# Designing a minibinder against a CYTH domain-containing protein

The target is a CYTH domain-containing protein from Actinomycetes.

Target sequence: MTREIEVKYRVRDLAALEAALLHRGVRLSPPAHQDDQAYAEQGWTYGQSKLGVTFARLRTQQGRHLFTVKRPLDNAMACFEHETEVTDRAEMHSAIVAMGFYPTVRIVKTRRTSTLKNMTICVDEVEHAGSFVEIERTVHGDENGLAVQEELHAFACSLGLDLERTTETYDSLVRAT

Starting binder: GEVVLSPSDQKRAKVLMKQLKKDSKDPKIIKALRGGLGPDEEKLFKKIMKKVKKGEPFTAQEQLLIQQQYNKLMDF

Predicted structure:
Amino acid sequence: MTREIEVKYRVRDLAALEAALLHRGVRLSPPAHQDDQAYAEQGWTYGQSKLGVTFARLRTQQGRHLFTVKRPLDNAMACFEHETEVTDRAEMHSAIVAMGFYPTVRIVKTRRTSTLKNMTICVDEVEHAGSFVEIERTVHGDENGLAVQEELHAFACSLGLDLERTTETYDSLVRAT
Amino acid sequence: GEVVLSPSDQKRAKVLMKQLKKDSKDPKIIKALRGGLGPDEEKLFKKIMKKVKKGEPFTAQEQLLIQQQYNKLMDF
């Protein structure tokens, strides 16, 4: 069984982060602009349990549009999820609304990625919310995920920057603006 | 050094405690939140649930684990 362990930080000085990463041999990918519209089933509102509730997302990246539907189940290992490309974002939006969803948050960000050893590093500039760095690693079987989390945090600290750790999702961060 | 959470994350920890206290009444939600945990995370989750009963504050590591599990169920 595999799972992802992630740590995320607000970045006050993006240029300093980029320099520190480059000094470690981390070369970020070209930026990818993402424009995500999230949707929830009618009848659900923030603060209510998401279990058994269907959510949708319409993502535009480099002229391609991805439609995703996800329903968290009463077992975290049993998640209903489907994704496909669609050709027309405006028509798909109208179809999603017609199927009984409503738009919730829209998240527009630019993401650059790299890997270092077994870590995936994402540097994000999120409209209205600021700049962030995420560091994650896949763990397998009985690996100690708590120890891995501490290792990722130690790497972030080693950069010698004024990074502010956060547990918030981009959904929550954007909604707070 | 220990993890120091931002002031907003400290406020979010209180919100998370309130939510988890509410969700702890539903075995299906708790089962879903425990999904995919390794042995060490499972032990920490049990400790977290004891803290919920007692109203004790989460450590940074505990908050990260619980938030991770909530995010996994709802992440896009």
């Amino acid at each position: 069984m595999t799972r992802e362990i992630e740590v995320k930080y607000r970045v006050r000085d993006l240029a300093a982060l980029e320099a520190a990463l480059l000094h470690r041999g981390v070369r970020l990918s070209p930026p990818a602009h993402q424009d995500d519209q999230a949707y929830a089933e009618q009848g659900w509102t923030y603060g209510q349990s998401k279990l058994g509730v269907t959510f949708a997302r319409l993502r535009t990246q480099q002229g391609r549009h991805l439609f995703t539907v996800k329903r968290p189940l009463d077992n975290a290992m049993a998640c209903f999820e489907h994704e496909t490309e669609v050709t027309d974002r405006a028509e798909m939006h109208s179809a999603i609304v017609a199927m009984g969803f409503y738009p919730t948050v829209r998240i527009v960000k630019t993401r650059r990625t790299s890997t270092l050893k077994n870590m995936t590093i994402c540097v994000d500039e999120v409209e209205h919310a600021g700049s962030f760095v995420e560091i994650e690693r896949t763990v397998h079987g009985d690996e100690n995920g708590l120890a891995v989390q501490e290792e990722l945090h130690a790497f972030a600290c080693s950069l010698g920057l004024d990074l502010e750790r956060t547990t918030e999702t981009y959904d929550s961060l954007v909604r707070a603006t | 050094g220990e993890v120091v959470l931002s002031p907003s994350d400290q406020k979010r920890a209180k919100v998370l405690m309130k939510q988890l206290k509410k969700d702890s009444k539903d075995p299906k939600i708790i089962k879903a939140l425990r999904g995919g945990l390794g042995p060490d995370e499972e032990k920490l989750f049990k400790k977290i649930m004891k803290k919920v009963k007692k109203g004790e504050p989460f450590t940074a590591q505990e908050q990260l684990l619980i938030q991770q599990q909530y995010n996994k169920l709802m992440d896009f």

None of these binders was made or tested; all structures and outcomes are computed predictions.

## 1. Val3→Leu + Ala32→Ile + Asp75→Ile

In the starting binder, Val3 rests against target Arg165, Ala32 meets target Leu51, Asp74 and Asn75, and the Asp75 backbone hydrogen-bonds to target Lys70. The predicted loss is large. No reliable pose emerges. Isoleucine may be too bulky at position 32, where the two backbones hydrogen-bond, but no mutation is isolated.

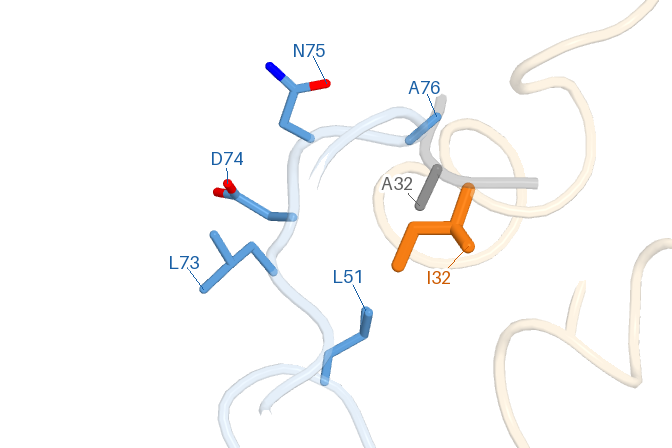
Ala32→Ile, with the old side chain gray, the new one orange, and target Leu51, Asp74, Asn75 and neighbors blue. Throughout, dashed lines are the polar contacts of just the one model drawn; the text goes by what most predictions agree on, which may be fewer bonds.

## 2. Gln61→Tyr + Gln67→Leu + Met74→Leu

Along binder helix 4, the old residues touch target Leu146, Thr167 and Lys50, respectively. The modelled interface improves, and this variant becomes the running best. Tyr61 lies against target Glu150 and hydrogen-bonds to it, while both leucines make only light contact. Tyrosine's reach may help, though the credit belongs to the combination.

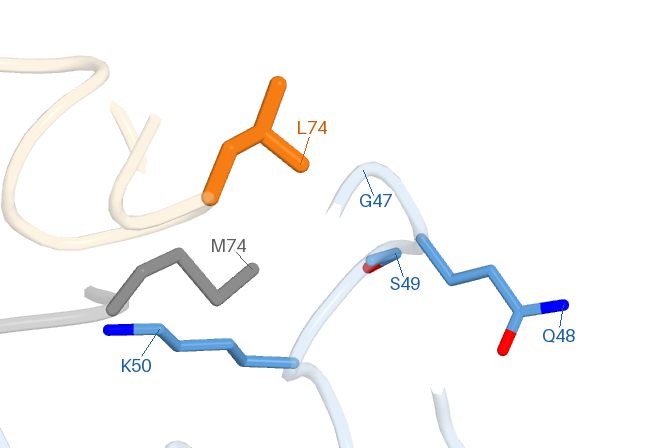
Met74→Leu near target Gly47 to Lys50, with the old binder overlaid on the new pose.

## 3. Leu33→Met + Tyr61→Leu + Asn71→Ser

Binder Leu33 has no stable partner, Tyr61 bonds to target Glu150, and Asn71 in helix 4 bonds to the backbone of target Thr167. The prediction is essentially unchanged, so the running best stays. Ser71 keeps its hydrogen bond, while Leu61 only grazes target Leu146. The tyrosine's bond therefore seems dispensable, unless other changes compensate.

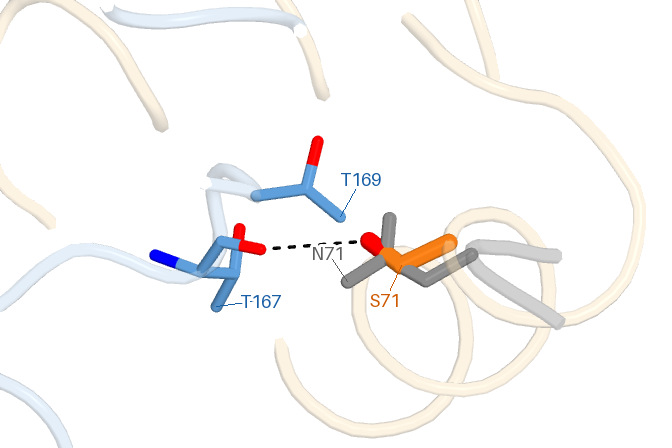
Asn71→Ser beside target Thr167 and Thr169.

## 4. Lys28→Tyr + Ala32→Met + Lys72→His

In binder helix 2, Lys28 forms a salt bridge with target Asp74 and Ala32 contacts target Leu51; in helix 4, Lys72 brushes target Lys50. By the model, this variant is far less likely to bind. It cannot be placed confidently, perhaps because a charge pair is removed while helix 2 gains bulk.

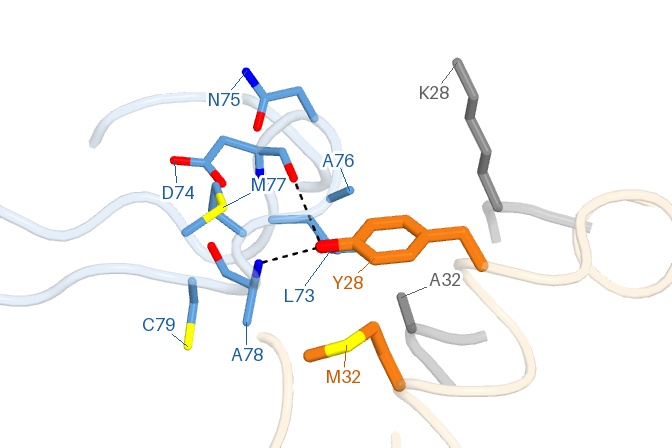
Lys28→Tyr + Ala32→Met facing target Leu73 to Cys79.

## 5. Ile29→Leu + Gln68→Glu + Asn71→Ser

Binder Ile29 skims target Leu51, while Gln68 and Asn71 hydrogen-bond to target Gln149 and Thr167. The predicted effect is negative. Both bonds survive and Leu29 sits more fully against target Leu51, so the contacts do not explain the loss.

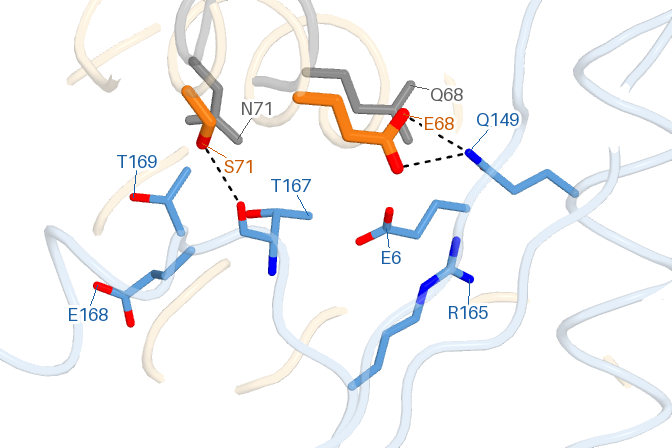
Gln68→Glu + Asn71→Ser near target Glu6, Gln149, Arg165 and Thr167.

## 6. Phe76→Ser

Phe76, the binder's last residue, has no consistent target contact in the running best. The variant scores about level with that design and is not kept. Ser76 lightly touches target Thr169 and Asp171. Removing a ring that is not steadily engaged presumably costs little.

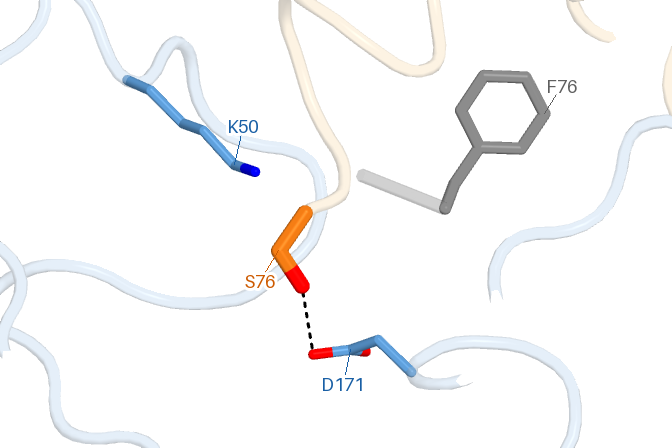
Phe76→Ser near target Lys50 and Asp171, with the old binder overlaid on the new pose.

## 7. Pro39→Lys

Pro39, in binder helix 3, rests on target Asp142. The result is a predicted loss. Lys39 touches the same aspartate without forming a salt bridge. Proline's rigidity may serve this end of the helix better than a flexible, charged side chain.

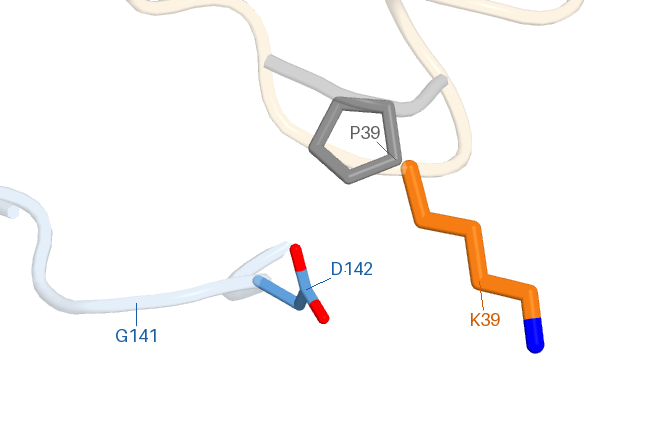
Pro39→Lys beside target Gly141 and Asp142.

## 8. Gly1→Glu

Gly1, at the binder's amino terminus, makes no lasting contact. The predicted gain is large, and Glu1 joins the running best. It only brushes target His153 and Ala154, but binder Asp40 gains hydrogen bonds to target Asn144 and the backbone of Gly145 and Leu146.

A target helix begins there, and the exposed backbone NH groups at a helix's start suit a carboxylate. The benefit may thus be indirect, through better seating of Asp40.

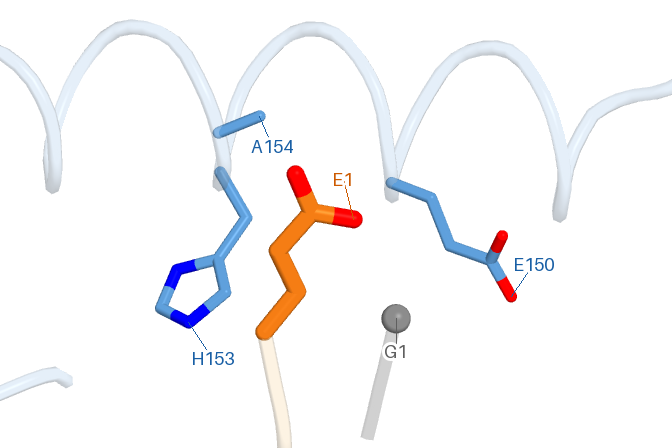
Gly1→Glu near target Glu150, His153 and Ala154.

## 9. Asn71→Ser

Binder Asn71, bonded to the backbone of target Thr167, now changes alone. The modelled interface deteriorates sharply. Serine keeps that bond, but binder Asp40 loses its bonds to target Asn144 and Ala147. The shorter side chain may alter how the binder sits, although the neutral outcome of variant 3 suggests that the cost depends on context.

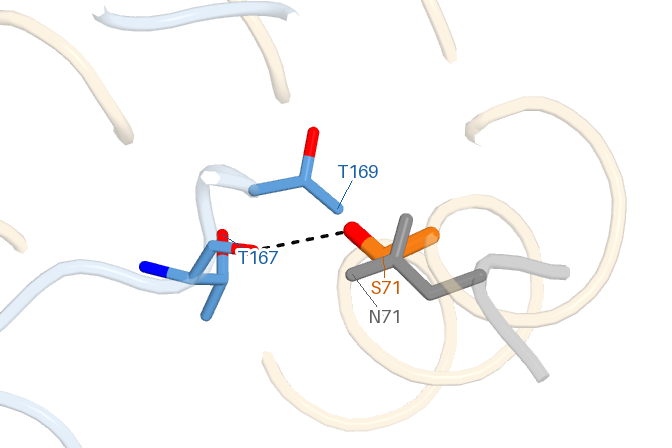
Asn71→Ser with target Thr167 and Thr169.

## 10. Ser24→Val + Val52→Ala + Leu74→Met

Binder Ser24 and Val52 lack regular target contacts, whereas Leu74 nestles against target Lys50 and Leu51. This variant scores below the running best. The pose shifts, leaving Met74 in glancing contact with target Gly47 to Lys50. Branched leucine may fit this loop better, but the other mutations could affect the binder's fold.

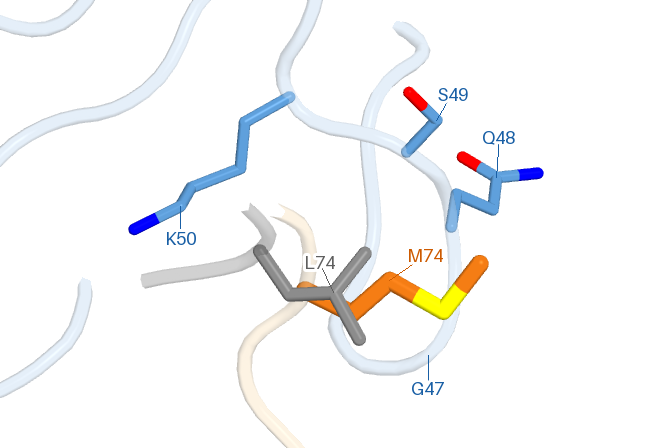
Leu74→Met near target Gly47 to Lys50, with the old binder overlaid on the new pose.

## 11. Ser24→Val + Pro57→Glu + Leu74→Met

Pro57, in a binder loop, also lacks a steady partner, so only Leu74 engages the target, at Lys50 and Leu51. The predicted effect is negative. Again the binder moves and Met74 makes little contact. Since this variant and the previous one share both Val24 and Met74, methionine cannot be singled out.

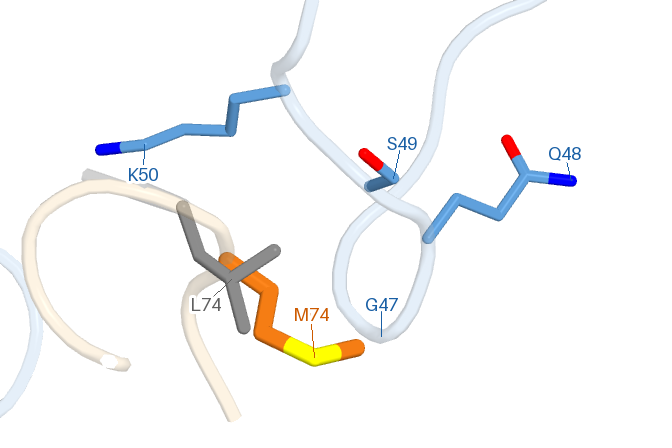
Leu74→Met and target Gly47 to Lys50, with the old binder superposed on the new pose.

## 12. Asp75→Glu

In the binder's tail, Asp75 forms a salt bridge with target Lys50, bonds through its backbone to target Lys70 and touches target Thr169. The model finds the variant less likely to bind. In a shifted pose, Glu75 hydrogen-bonds to target Lys50 and Thr169, but the salt bridge is gone. The charge is unchanged, so extra length is the likely cause.

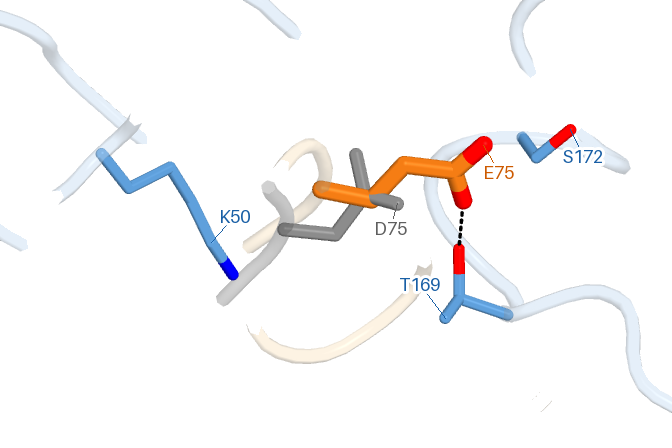
Asp75→Glu near target Lys50, Thr169 and Ser172, with the old binder overlaid on the new pose.

## 13. Phe76→Val

In the current running best, Phe76 lies across two target strands, at Phe55 to Arg57 and Thr68 to Lys70. The modelled interface deteriorates. Val76 reaches only target Phe55, Lys70 and Pro72. Unlike in variant 6, the ring being removed is well seated, which probably explains why a smaller residue now carries a cost.

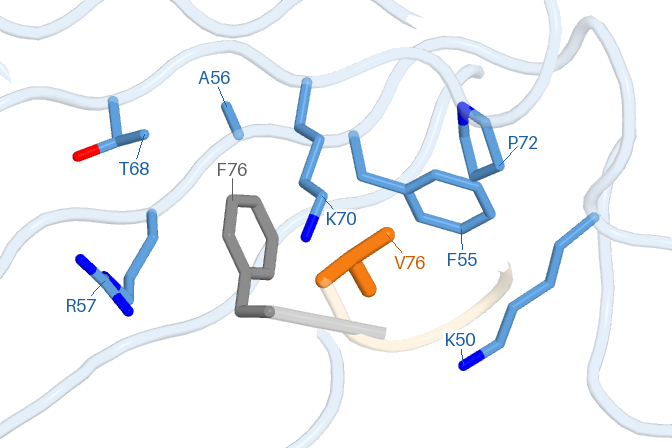
Phe76→Val among target Phe55, Ala56, Arg57, Thr68, Lys70 and Pro72.

## 14. Leu64→Met

Leu64, in binder helix 4, lightly contacts target Gln149, Arg165 and Thr167. A large predicted loss follows. Met64 presses on target Thr167, but binder Asp40 loses its bonds to target Asn144, Gly145 and Leu146. The longer side chain may gain local contact at that network's expense.

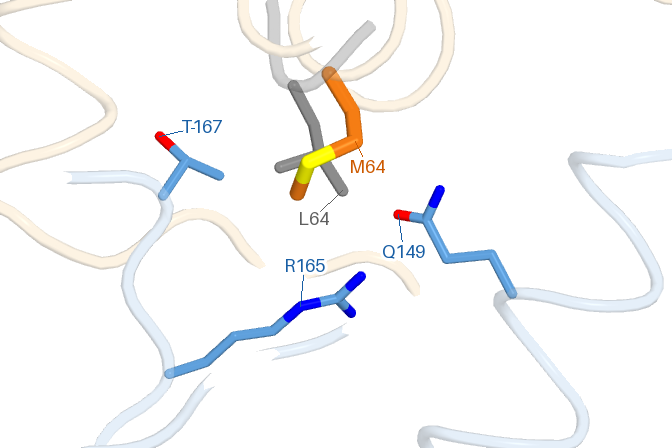
Leu64→Met facing target Gln149, Arg165 and Thr167.

## 15. Leu37→Trp

Leu37, in the loop before binder helix 3, grazes target Arg3. The variant scores far below the running best. No dependable pose is found. The large indole may distort the loop or crowd the target.

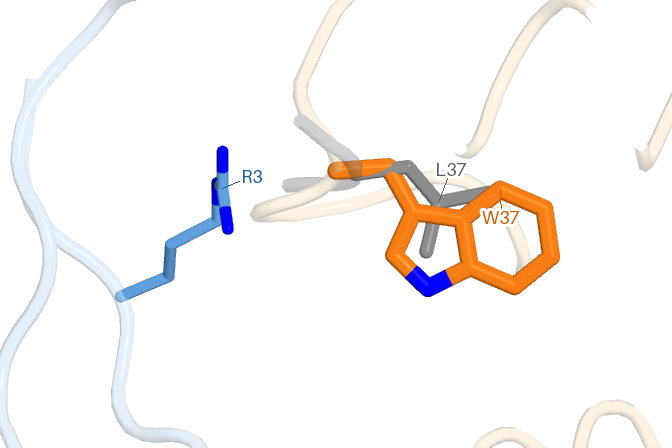
Leu37→Trp beside target Arg3.

## 16. Asp9→Ser + Leu67→Lys + Gln68→His

Asp9, in binder helix 1, hydrogen-bonds to the backbone and side chain of target Thr167. Binder Leu67 leans on that threonine, and Gln68 bonds to target Gln149. The predicted effect is strongly negative. The binder's placement becomes uncertain, plausibly because neighboring contacts are disturbed together.

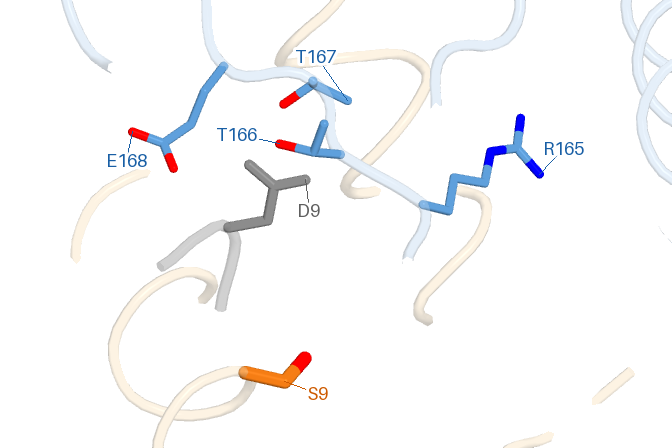
Asp9→Ser near target Arg165 to Glu168, with the variant overlaid on the earlier design's pose.

## What the target wants from a binder

The overall best is variant 8, carrying Gly1→Glu + Gln61→Tyr + Gln67→Leu + Met74→Leu. It scores far above the start, with a confidently predicted interface.

Final binder: EEVVLSPSDQKRAKVLMKQLKKDSKDPKIIKALRGGLGPDEEKLFKKIMKKVKKGEPFTAYEQLLILQQYNKLLDF

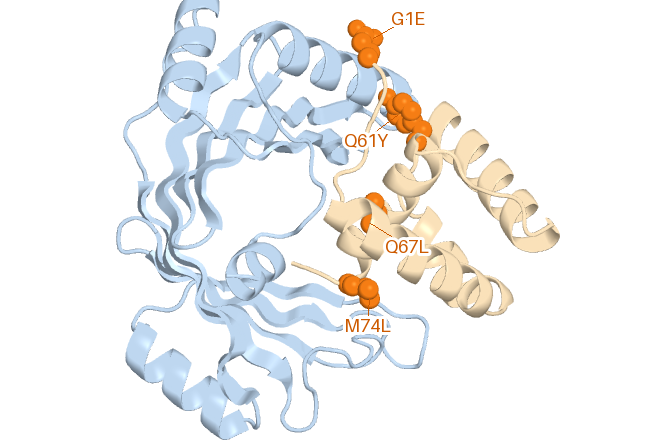
The final complex, with the target pale blue, the binder pale orange and the mutated side chains as orange spheres.

The predictions favor a binder with well-placed carboxylates: Asp9 at target Thr167, Asp40 at the helix beginning with target Gly145, Glu41 at target Arg3, and the short Asp75 at target Lys50. Support for the first three comes from contacts rather than isolated mutations. Single mutations favor glutamate over glycine at binder position 1, asparagine over serine at 71, and leucine over methionine at 64.

For nonpolar contact, the preferred model places binder Ile29, Leu73 and Leu74 around target Leu51, binder Leu44 on target Leu146, and the aromatic Phe76 across the target's strands.

The predictions disfavor tryptophan at binder position 37, lysine in place of Pro39, shrinking a seated Phe76 and, less certainly, bulk at 32. Even conservative substitutions deserve caution, since several predicted losses coincide with Asp40 losing hydrogen bonds elsewhere in the interface.